# Side-chain swaps in a minibinder against a dinoflagellate protein

The target is a UDP-glucose/GDP-mannose dehydrogenase C-terminal domain-containing protein from Dinophyceae.

Target sequence, possibly a single domain: MLVNETMPDCVVEQAKRELALSGRTLAGVKCGVLGMAFKPNNDDWRESLAFKLRRLLLWEGAEVICTDVYLQRDGFVGLKQLLEEADFIFVGCPHAEYSKISFRTEQKVFDCWGFFVDAQLVVH

Starting minibinder sequence: MSPEEEYEEMLRMIAYVFRNPDKYTERAKKLLVQELREMNELIQGGNYISEEEFEKELKEILEQ

Co-folded model of the target and the binder:
Amino acid sequence: MLVNETMPDCVVEQAKRELALSGRTLAGVKCGVLGMAFKPNNDDWRESLAFKLRRLLLWEGAEVICTDVYLQRDGFVGLKQLLEEADFIFVGCPHAEYSKISFRTEQKVFDCWGFFVDAQLVVH
Amino acid sequence: MSPEEEYEEMLRMIAYVFRNPDKYTERAKKLLVQELREMNELIQGGNYISEEEFEKELKEILEQ
Repeated sequence: MLVNETMPDCVVEQAKRELALSGRTLAGVKCGVLGMAFKPNNDDWRESLAFKLRRLLLWEGAEVICTDVYLQRDGFVGLKQLLEEADFIFVGCPHAEYSKISFRTEQKVFDCWGFFVDAQLVVH
Repeated sequence: MSPEEEYEEMLRMIAYVFRNPDKYTERAKKLLVQELREMNELIQGGNYISEEEFEKELKEILEQ
């Protein structure tokens, strides 16, 4: 098991610690969640760590958009729009279709999956 | 955490969100409510609380 039940709490706390270094909070921060469901099957989504991650970010006042390869929901956007708009990017589910993304230098990527070779977790 | 405990935690979160409307967008409120509704529909293979009770709870939150 690569990622466990506490992953959403941990990555949100990492993001908060990073922002606190410059006196900021998550409020108003443009956040993107990359991948929401591991599979096209419906039952796994309700226990998805990515949905818990989204609600924790919303609770912190962040502006949250989401994308996924398999799942369609109101408020999900295409990958291009997410990459154009988000400043903080969280890997919810590491879909192979994301393997070629090159993130901009100003984007902060929280990748507890280790999916992106160039991605950096915010660790202090 | 059991699904029922997670539902109750989210209900408290949503109540806080609606008590503090200037901190949250209408989109965030809508997404949180929709997620709570879906959680209620799936717990124990059917509604954790009745649809009538859910709508009553939601109405009270919206009118606070």

All structures and binding outcomes described here are computed predictions, and none is an experimental measurement.

## 1. A28G+E35F

The starting design is the first reference. In its second helix, A28 grazes target L58, while E35 forms salt bridges with target R54 and R55. The variant ranks far lower, with no reliable binding mode. Lost charge pairing or a helix loosened by glycine could be responsible.

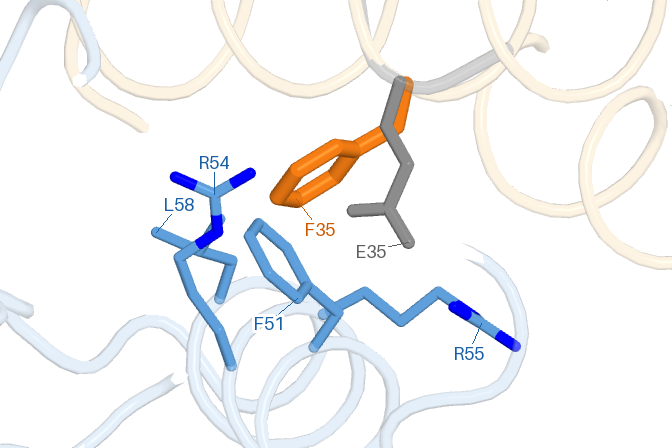
E35F overlaid on the reference pose near target F51, R54, R55 and L58, with the old side chain gray, the new one orange and target residues blue. Throughout, dashed lines are the polar contacts of just the one model drawn; only those that persist from model to model count as bonds in the text.

## 2. M13F+L42F

Binder M13, in the first helix, rests against target W59, and L42, in the second, against target W45. Predicted affinity falls sharply, and the binder's placement becomes uncertain. Either rigid ring may fit poorly beside its tryptophan neighbor.

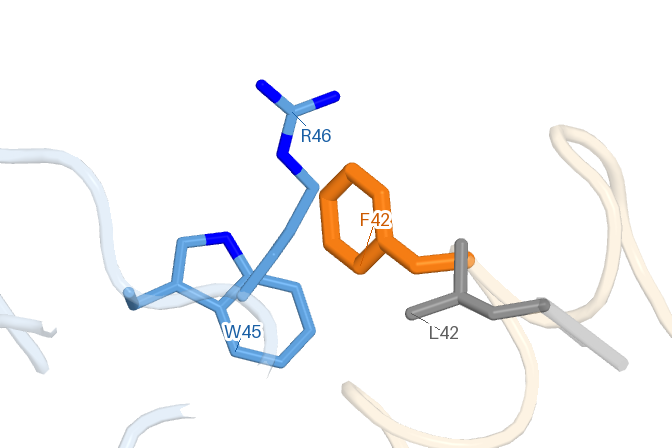
L42F beside target W45 and R46.

## 3. R27T+E35A+L42Y

Along the binder's second helix, R27 hydrogen-bonds to the backbone of target V64, E35 pairs with target R54 and R55, and L42 meets target W45. The result is a large predicted loss, without a dependable complex. Removing polar links may be the cause, though this variant alone cannot separate the swaps.

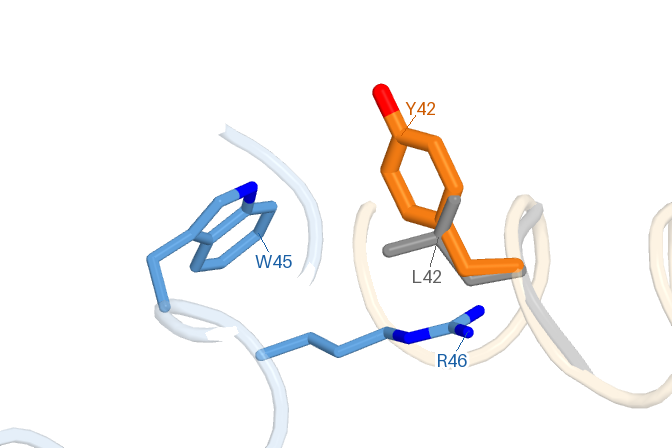
L42Y overlaid on the reference pose near target W45 and R46.

## 4. M10Q

M10, in the binder's first helix, lies against target R55. Glutamine is far inferior by the score and leaves the pose unresolved. The two side chains are similar in length, so methionine's nonpolar character probably matters.

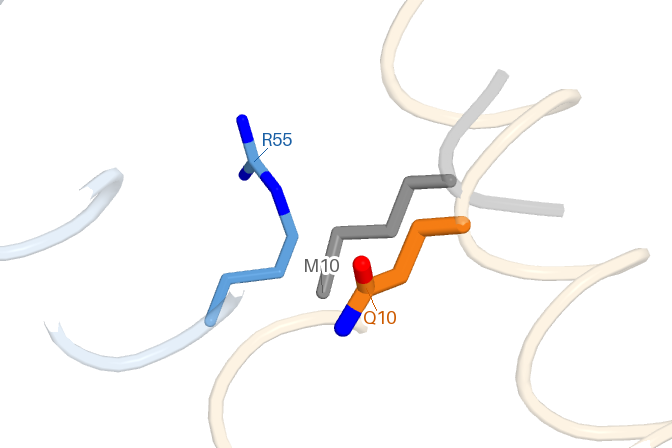
M10Q beside target R55.

## 5. M13I

This swap changes only binder M13, the neighbor of target W59. It is expected to reduce affinity greatly, and no clear binding mode emerges. Shorter and branched near the backbone, isoleucine may lack the reach and flexibility to follow the tryptophan ring.

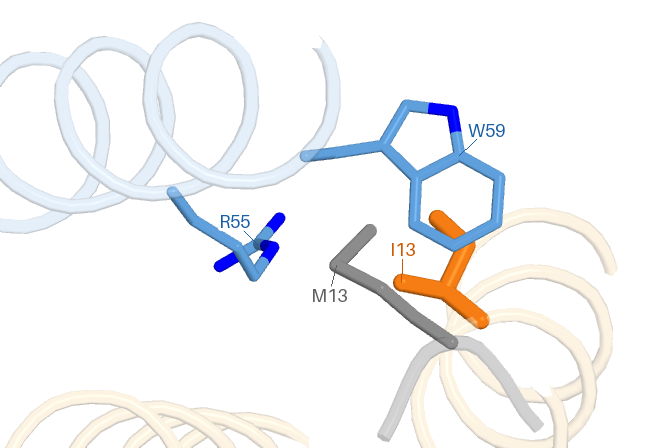
M13I beside target R55 and W59.

## 6. R27T+L42Y

Binder R27 bonds to the backbone of target V64, and L42 touches target W45. The variant ranks higher and becomes the reference. T27 has no persistent contact, Y42 lies against target E47, and binder L31 gains target R54. Tyrosine's larger, partly polar surface may help. Variant 3 differs only by E35A, so that swap is very costly in this setting.

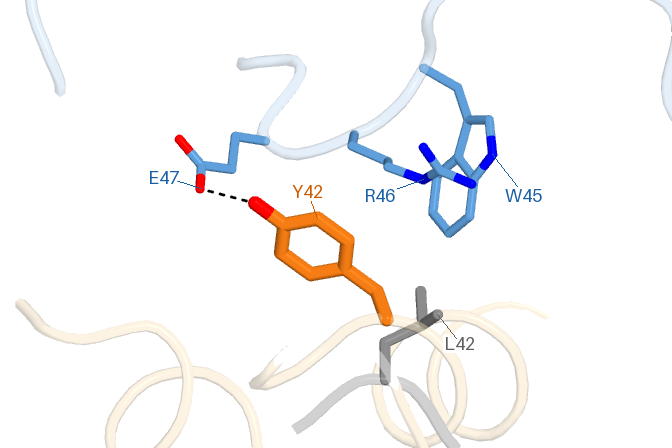
L42Y beside target W45, R46 and E47.

## 7. L32I+Q34L

In the binder's second helix, L32 contacts target R55 and L58, while Q34 skims target R73 and D74. Predicted affinity falls steeply, with no trustworthy pose. Altered branching at 32 or a nonpolar group near charges at 34 might explain it.

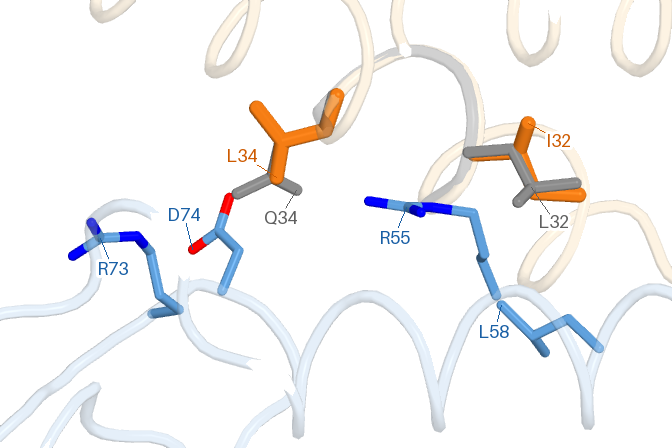
L32I+Q34L overlaid on the reference pose near target R55, L58, R73 and D74.

## 8. E35R+E38D+Y42F

Binder E35 touches target F51 and pairs with R54 and R55; binder E38 touches target W45 and pairs with R73; binder Y42 meets target E47. The combination ranks far lower and cannot be placed reliably. Repulsion between the new arginine and the target's arginines is a plausible contributor.

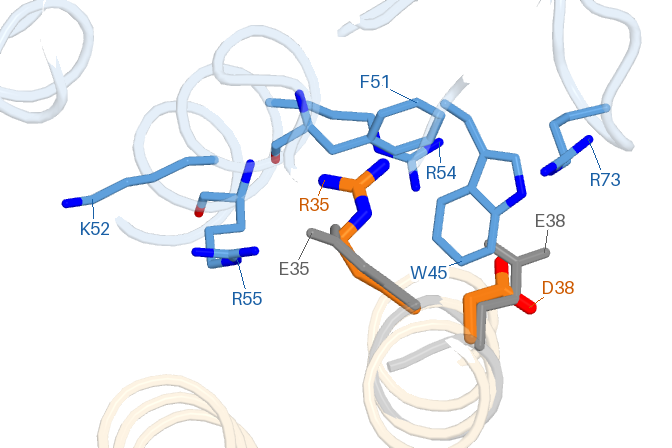
E35R+E38D overlaid on the reference pose near target W45, F51, R54, R55 and R73.

## 9. M13Y+L31R

Binder M13 sits against target R55 and W59, and L31, in the second helix, against target R54 and L58. A large predicted loss follows, and the complex is poorly defined. Tyrosine may crowd its site, or the added positive charge may repel target R54.

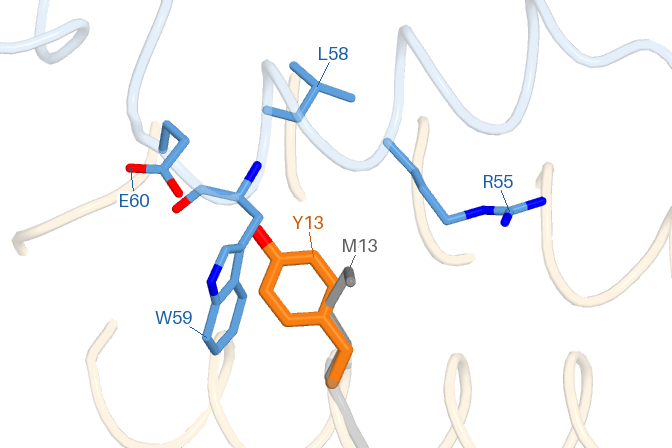
M13Y overlaid on the reference pose near target R55, L58, W59 and E60.

## 10. E35L

Binder E35 contacts target F51 and bridges to R54 and R55. Leucine is expected to reduce affinity greatly, and it gives no settled pose. As with alanine, a nonpolar group apparently cannot replace the salt bridges in this arrangement of the interface.

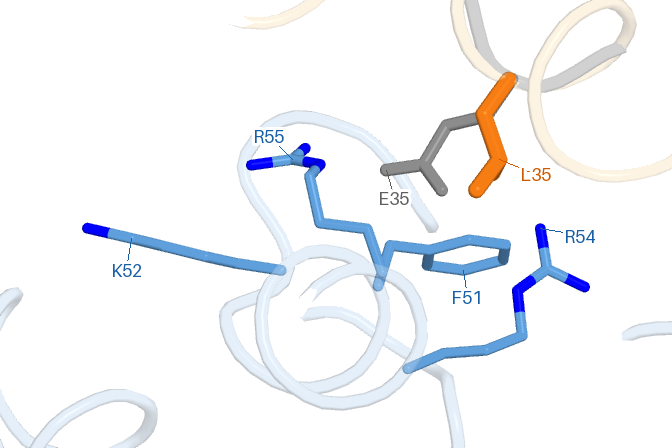
E35L overlaid on the reference pose near target F51, K52, R54 and R55.

## 11. Y24H+L32I+Q34R

Y24, in the binder's loop, leans on target W59 and hydrogen-bonds to its backbone. Binder L32 contacts target R55 and L58, and Q34 brushes target R73 and D74. The variant is far inferior by the score, with uncertain placement. Histidine may be too short to keep the hydrogen bond, but L32I, shared with variant 7, is also suspect.

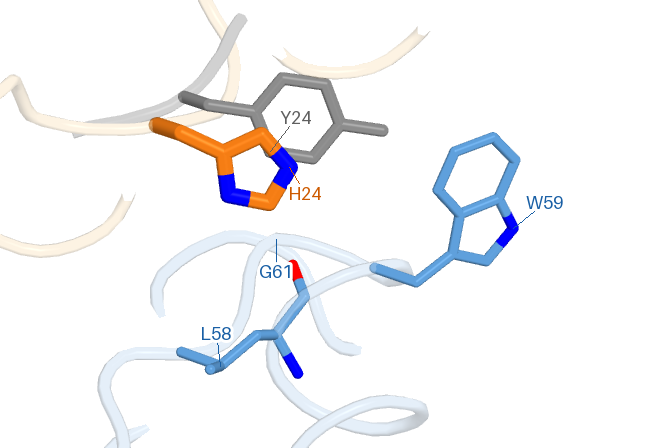
Y24H overlaid on the reference pose near target L58, W59 and G61.

## 12. L32M+E38D

Binder L32 touches target R55 and L58, while E38 touches target W45 and pairs with R73. Predicted affinity rises, and both swaps enter the reference. M32 retains only L58, whereas D38 keeps both partners. Binder E6 gains a salt bridge to target K52, and binder E35 settles against target R55 while losing its bridge to R54. A flexible methionine and a shorter acid may together let the helices seat better.

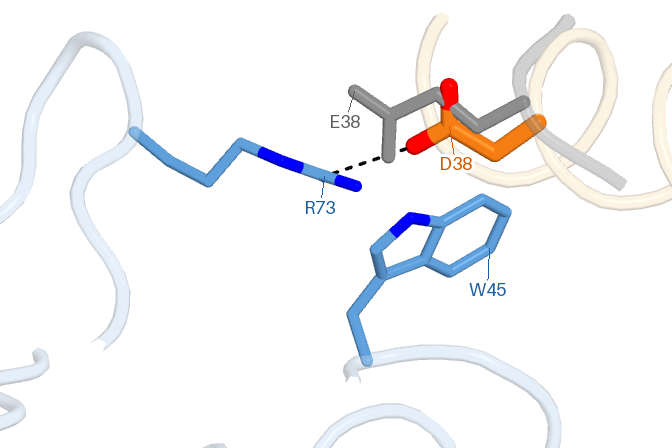
E38D beside target W45 and R73.

## 13. E8K+Y42M

Binder E8, in the first helix, has no lasting target contact, while Y42 now spans target W45, R46 and E47. The variant ranks far lower and lacks a credible pose. Losing the ring could matter, as could adding positive charge near an arginine-rich surface.

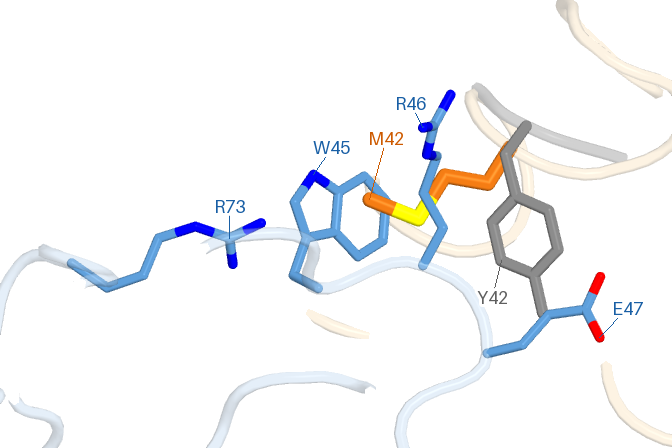
Y42M overlaid on the reference pose near target W45, R46, E47 and R73.

## 14. S2T+E6D+A28V

Binder S2, in the N-terminal loop, makes no regular contact. E6, in the first helix, pairs with target K52 and R55, and A28 touches target L58. The outcome is a predicted loss. T2 stays free, V28 keeps L58, and D6 reaches only R55. Binder M1 and E35 gain polar links, but binder V17, L31 and M32 lose packing contacts. The shorter acid and looser packing may outweigh those gains.

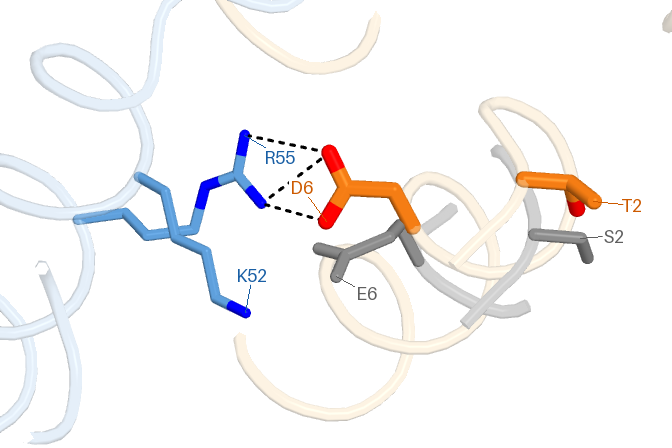
S2T+E6D with target K52 and R55.

## 15. M13W+D38W

Binder M13 contacts target R55 and W59, while D38 touches target W45 and pairs with R73. Predicted affinity falls sharply. In a shifted pose, W13 meets target W59, and W38 lies among target F51, R54, R73 and F76. Other contacts form, but binder Y16 and V17 leave W59, and the salt bridges from binder 38 to R73 and from binder E6 to target K52 disappear. The bulky rings probably displace a better fit.

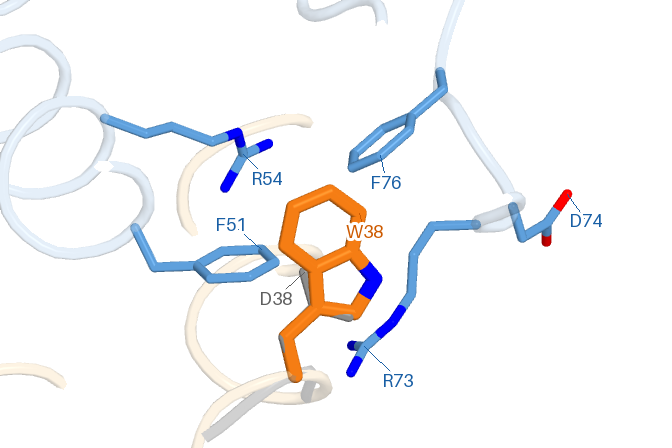
D38W near target F51, R54, R73, D74 and F76, with the reference binder overlaid on the new pose.

## 16. A28V+L31Q+E35A

Binder A28 touches target L58, L31 touches target R54 and L58, and E35 contacts target F51 and pairs with R55. The variant is superior by the score and becomes the reference.

The pose shifts. V28 meets target E63, A35 meets target R54, and Q31 lies against target L58, E63 and V64, hydrogen-bonding to the V64 backbone. Binder Y24 and T27 gain target G61 and E63, respectively, and D38 leaves target W45 and pairs with R54. Binder E6 loses target K52, and V17 loosens from target W59. The new bond to the strand and the D38 salt bridge may explain why E35A is now tolerated, although no swap is isolated.

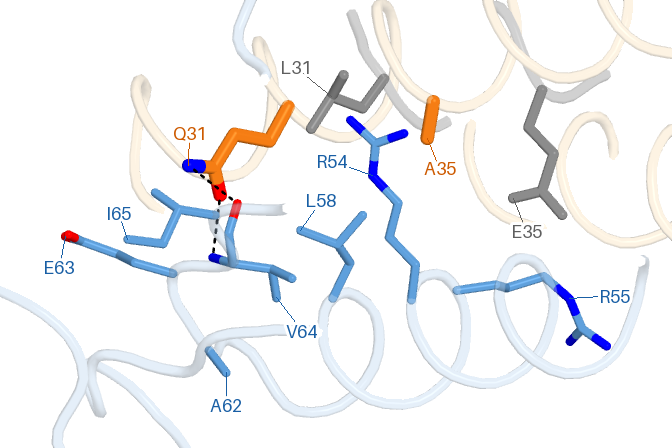
L31Q+E35A beside target R54, R55, L58, E63 and V64.

## 17. M13L+M39P

Binder M13 rests on target R55 and W59, and M39, in the second helix, on target F51. The pair brings a large predicted loss and no dependable structure for the complex. Proline probably disrupts the helix, so leucine's own effect remains unknown.

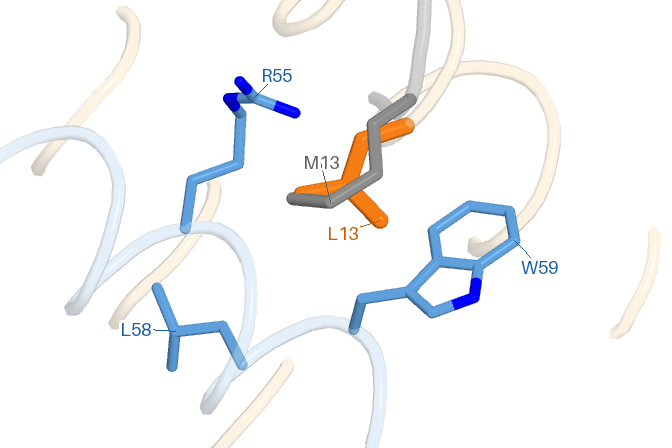
M13L beside target R55, L58 and W59.

## 18. V33F

V33, in the binder's second helix, has no sustained target contact. The variant ranks lower. F33 has none either, so the contacts do not explain the result.

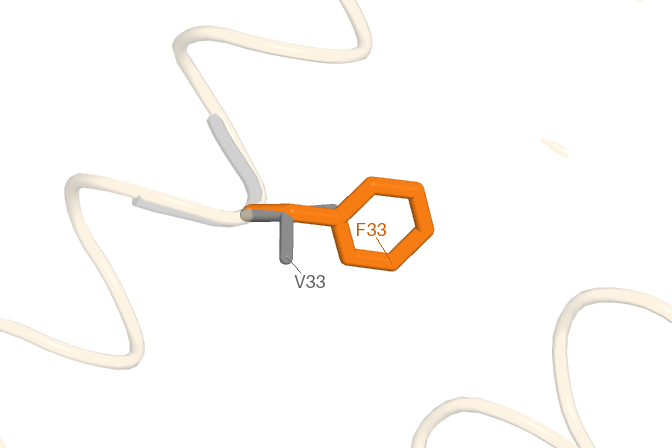
V33F, with no target residue close enough to be drawn.

## 19. V17A

V17, in the binder's first helix, now only grazes target W59. The swap is expected to enhance affinity and is kept. A17 makes no stable contact, but binder M10 gains target F51, and M13 gains target L58. The smaller side chain may let the helix settle closer.

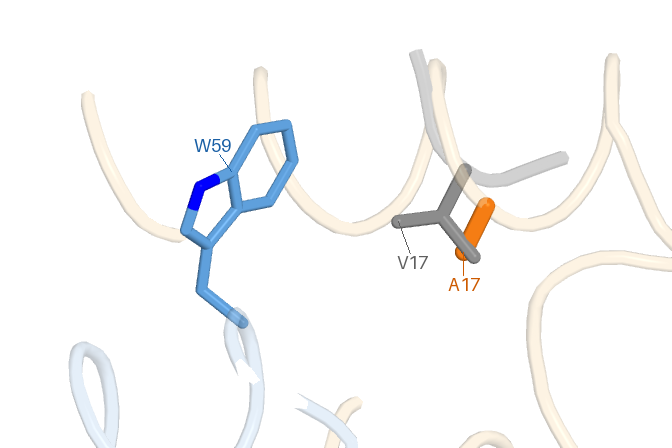
V17A beside target W59.

## The resulting design and what the predictions favor

Variant 19 is the best design overall and ranks far higher than the start. It carries V17A+R27T+A28V+L31Q+L32M+E35A+E38D+L42Y.

Final sequence: MSPEEEYEEMLRMIAYAFRNPDKYTETVKKQMVQALRDMNEYIQGGNYISEEEFEKELKEILEQ

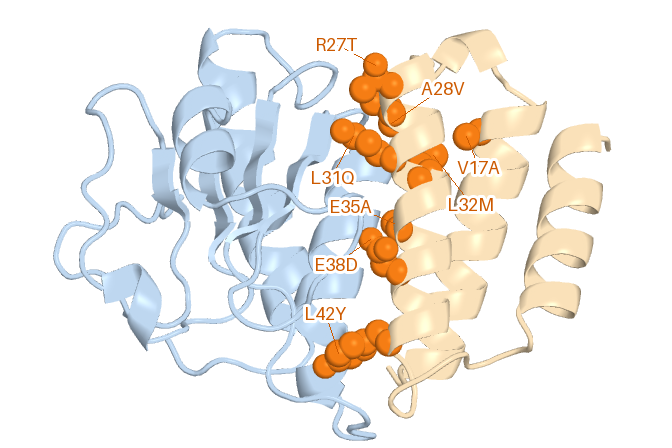
The final complex, with the target pale blue, the binder pale orange and side chains that differ from the start as orange spheres.

The predictions favor flexible, nonpolar side chains over the target helix bearing F51, R55, L58 and W59, supplied by binder methionines 10, 13, 32 and 39. Binder tyrosines flank this patch: Y16 and Y24 cover target W59, with Y24 also bonding to its backbone, while Y42 contacts target A37, E47, F51 and L71.

They also favor acids facing the target's arginines, with binder E6, D38 and E41 pairing with target R55, R54 and R73, respectively. Binder Q31 adds a hydrogen bond to the target strand at V64, while T27 and V28 rest on target E63. A small residue suits binder position 17 in this pose. Position 35 prefers glutamate in the earlier pose, and alanine is favored only alongside V28 and Q31.

The clearest binder swaps to avoid are glutamine at 10, isoleucine at 13, phenylalanine at 33 and uncompensated removal of the acid at 35. On the weaker evidence of combined swaps, the predictions also disfavor aromatic rings at 13, added positive charge, and glycine or proline within the second helix.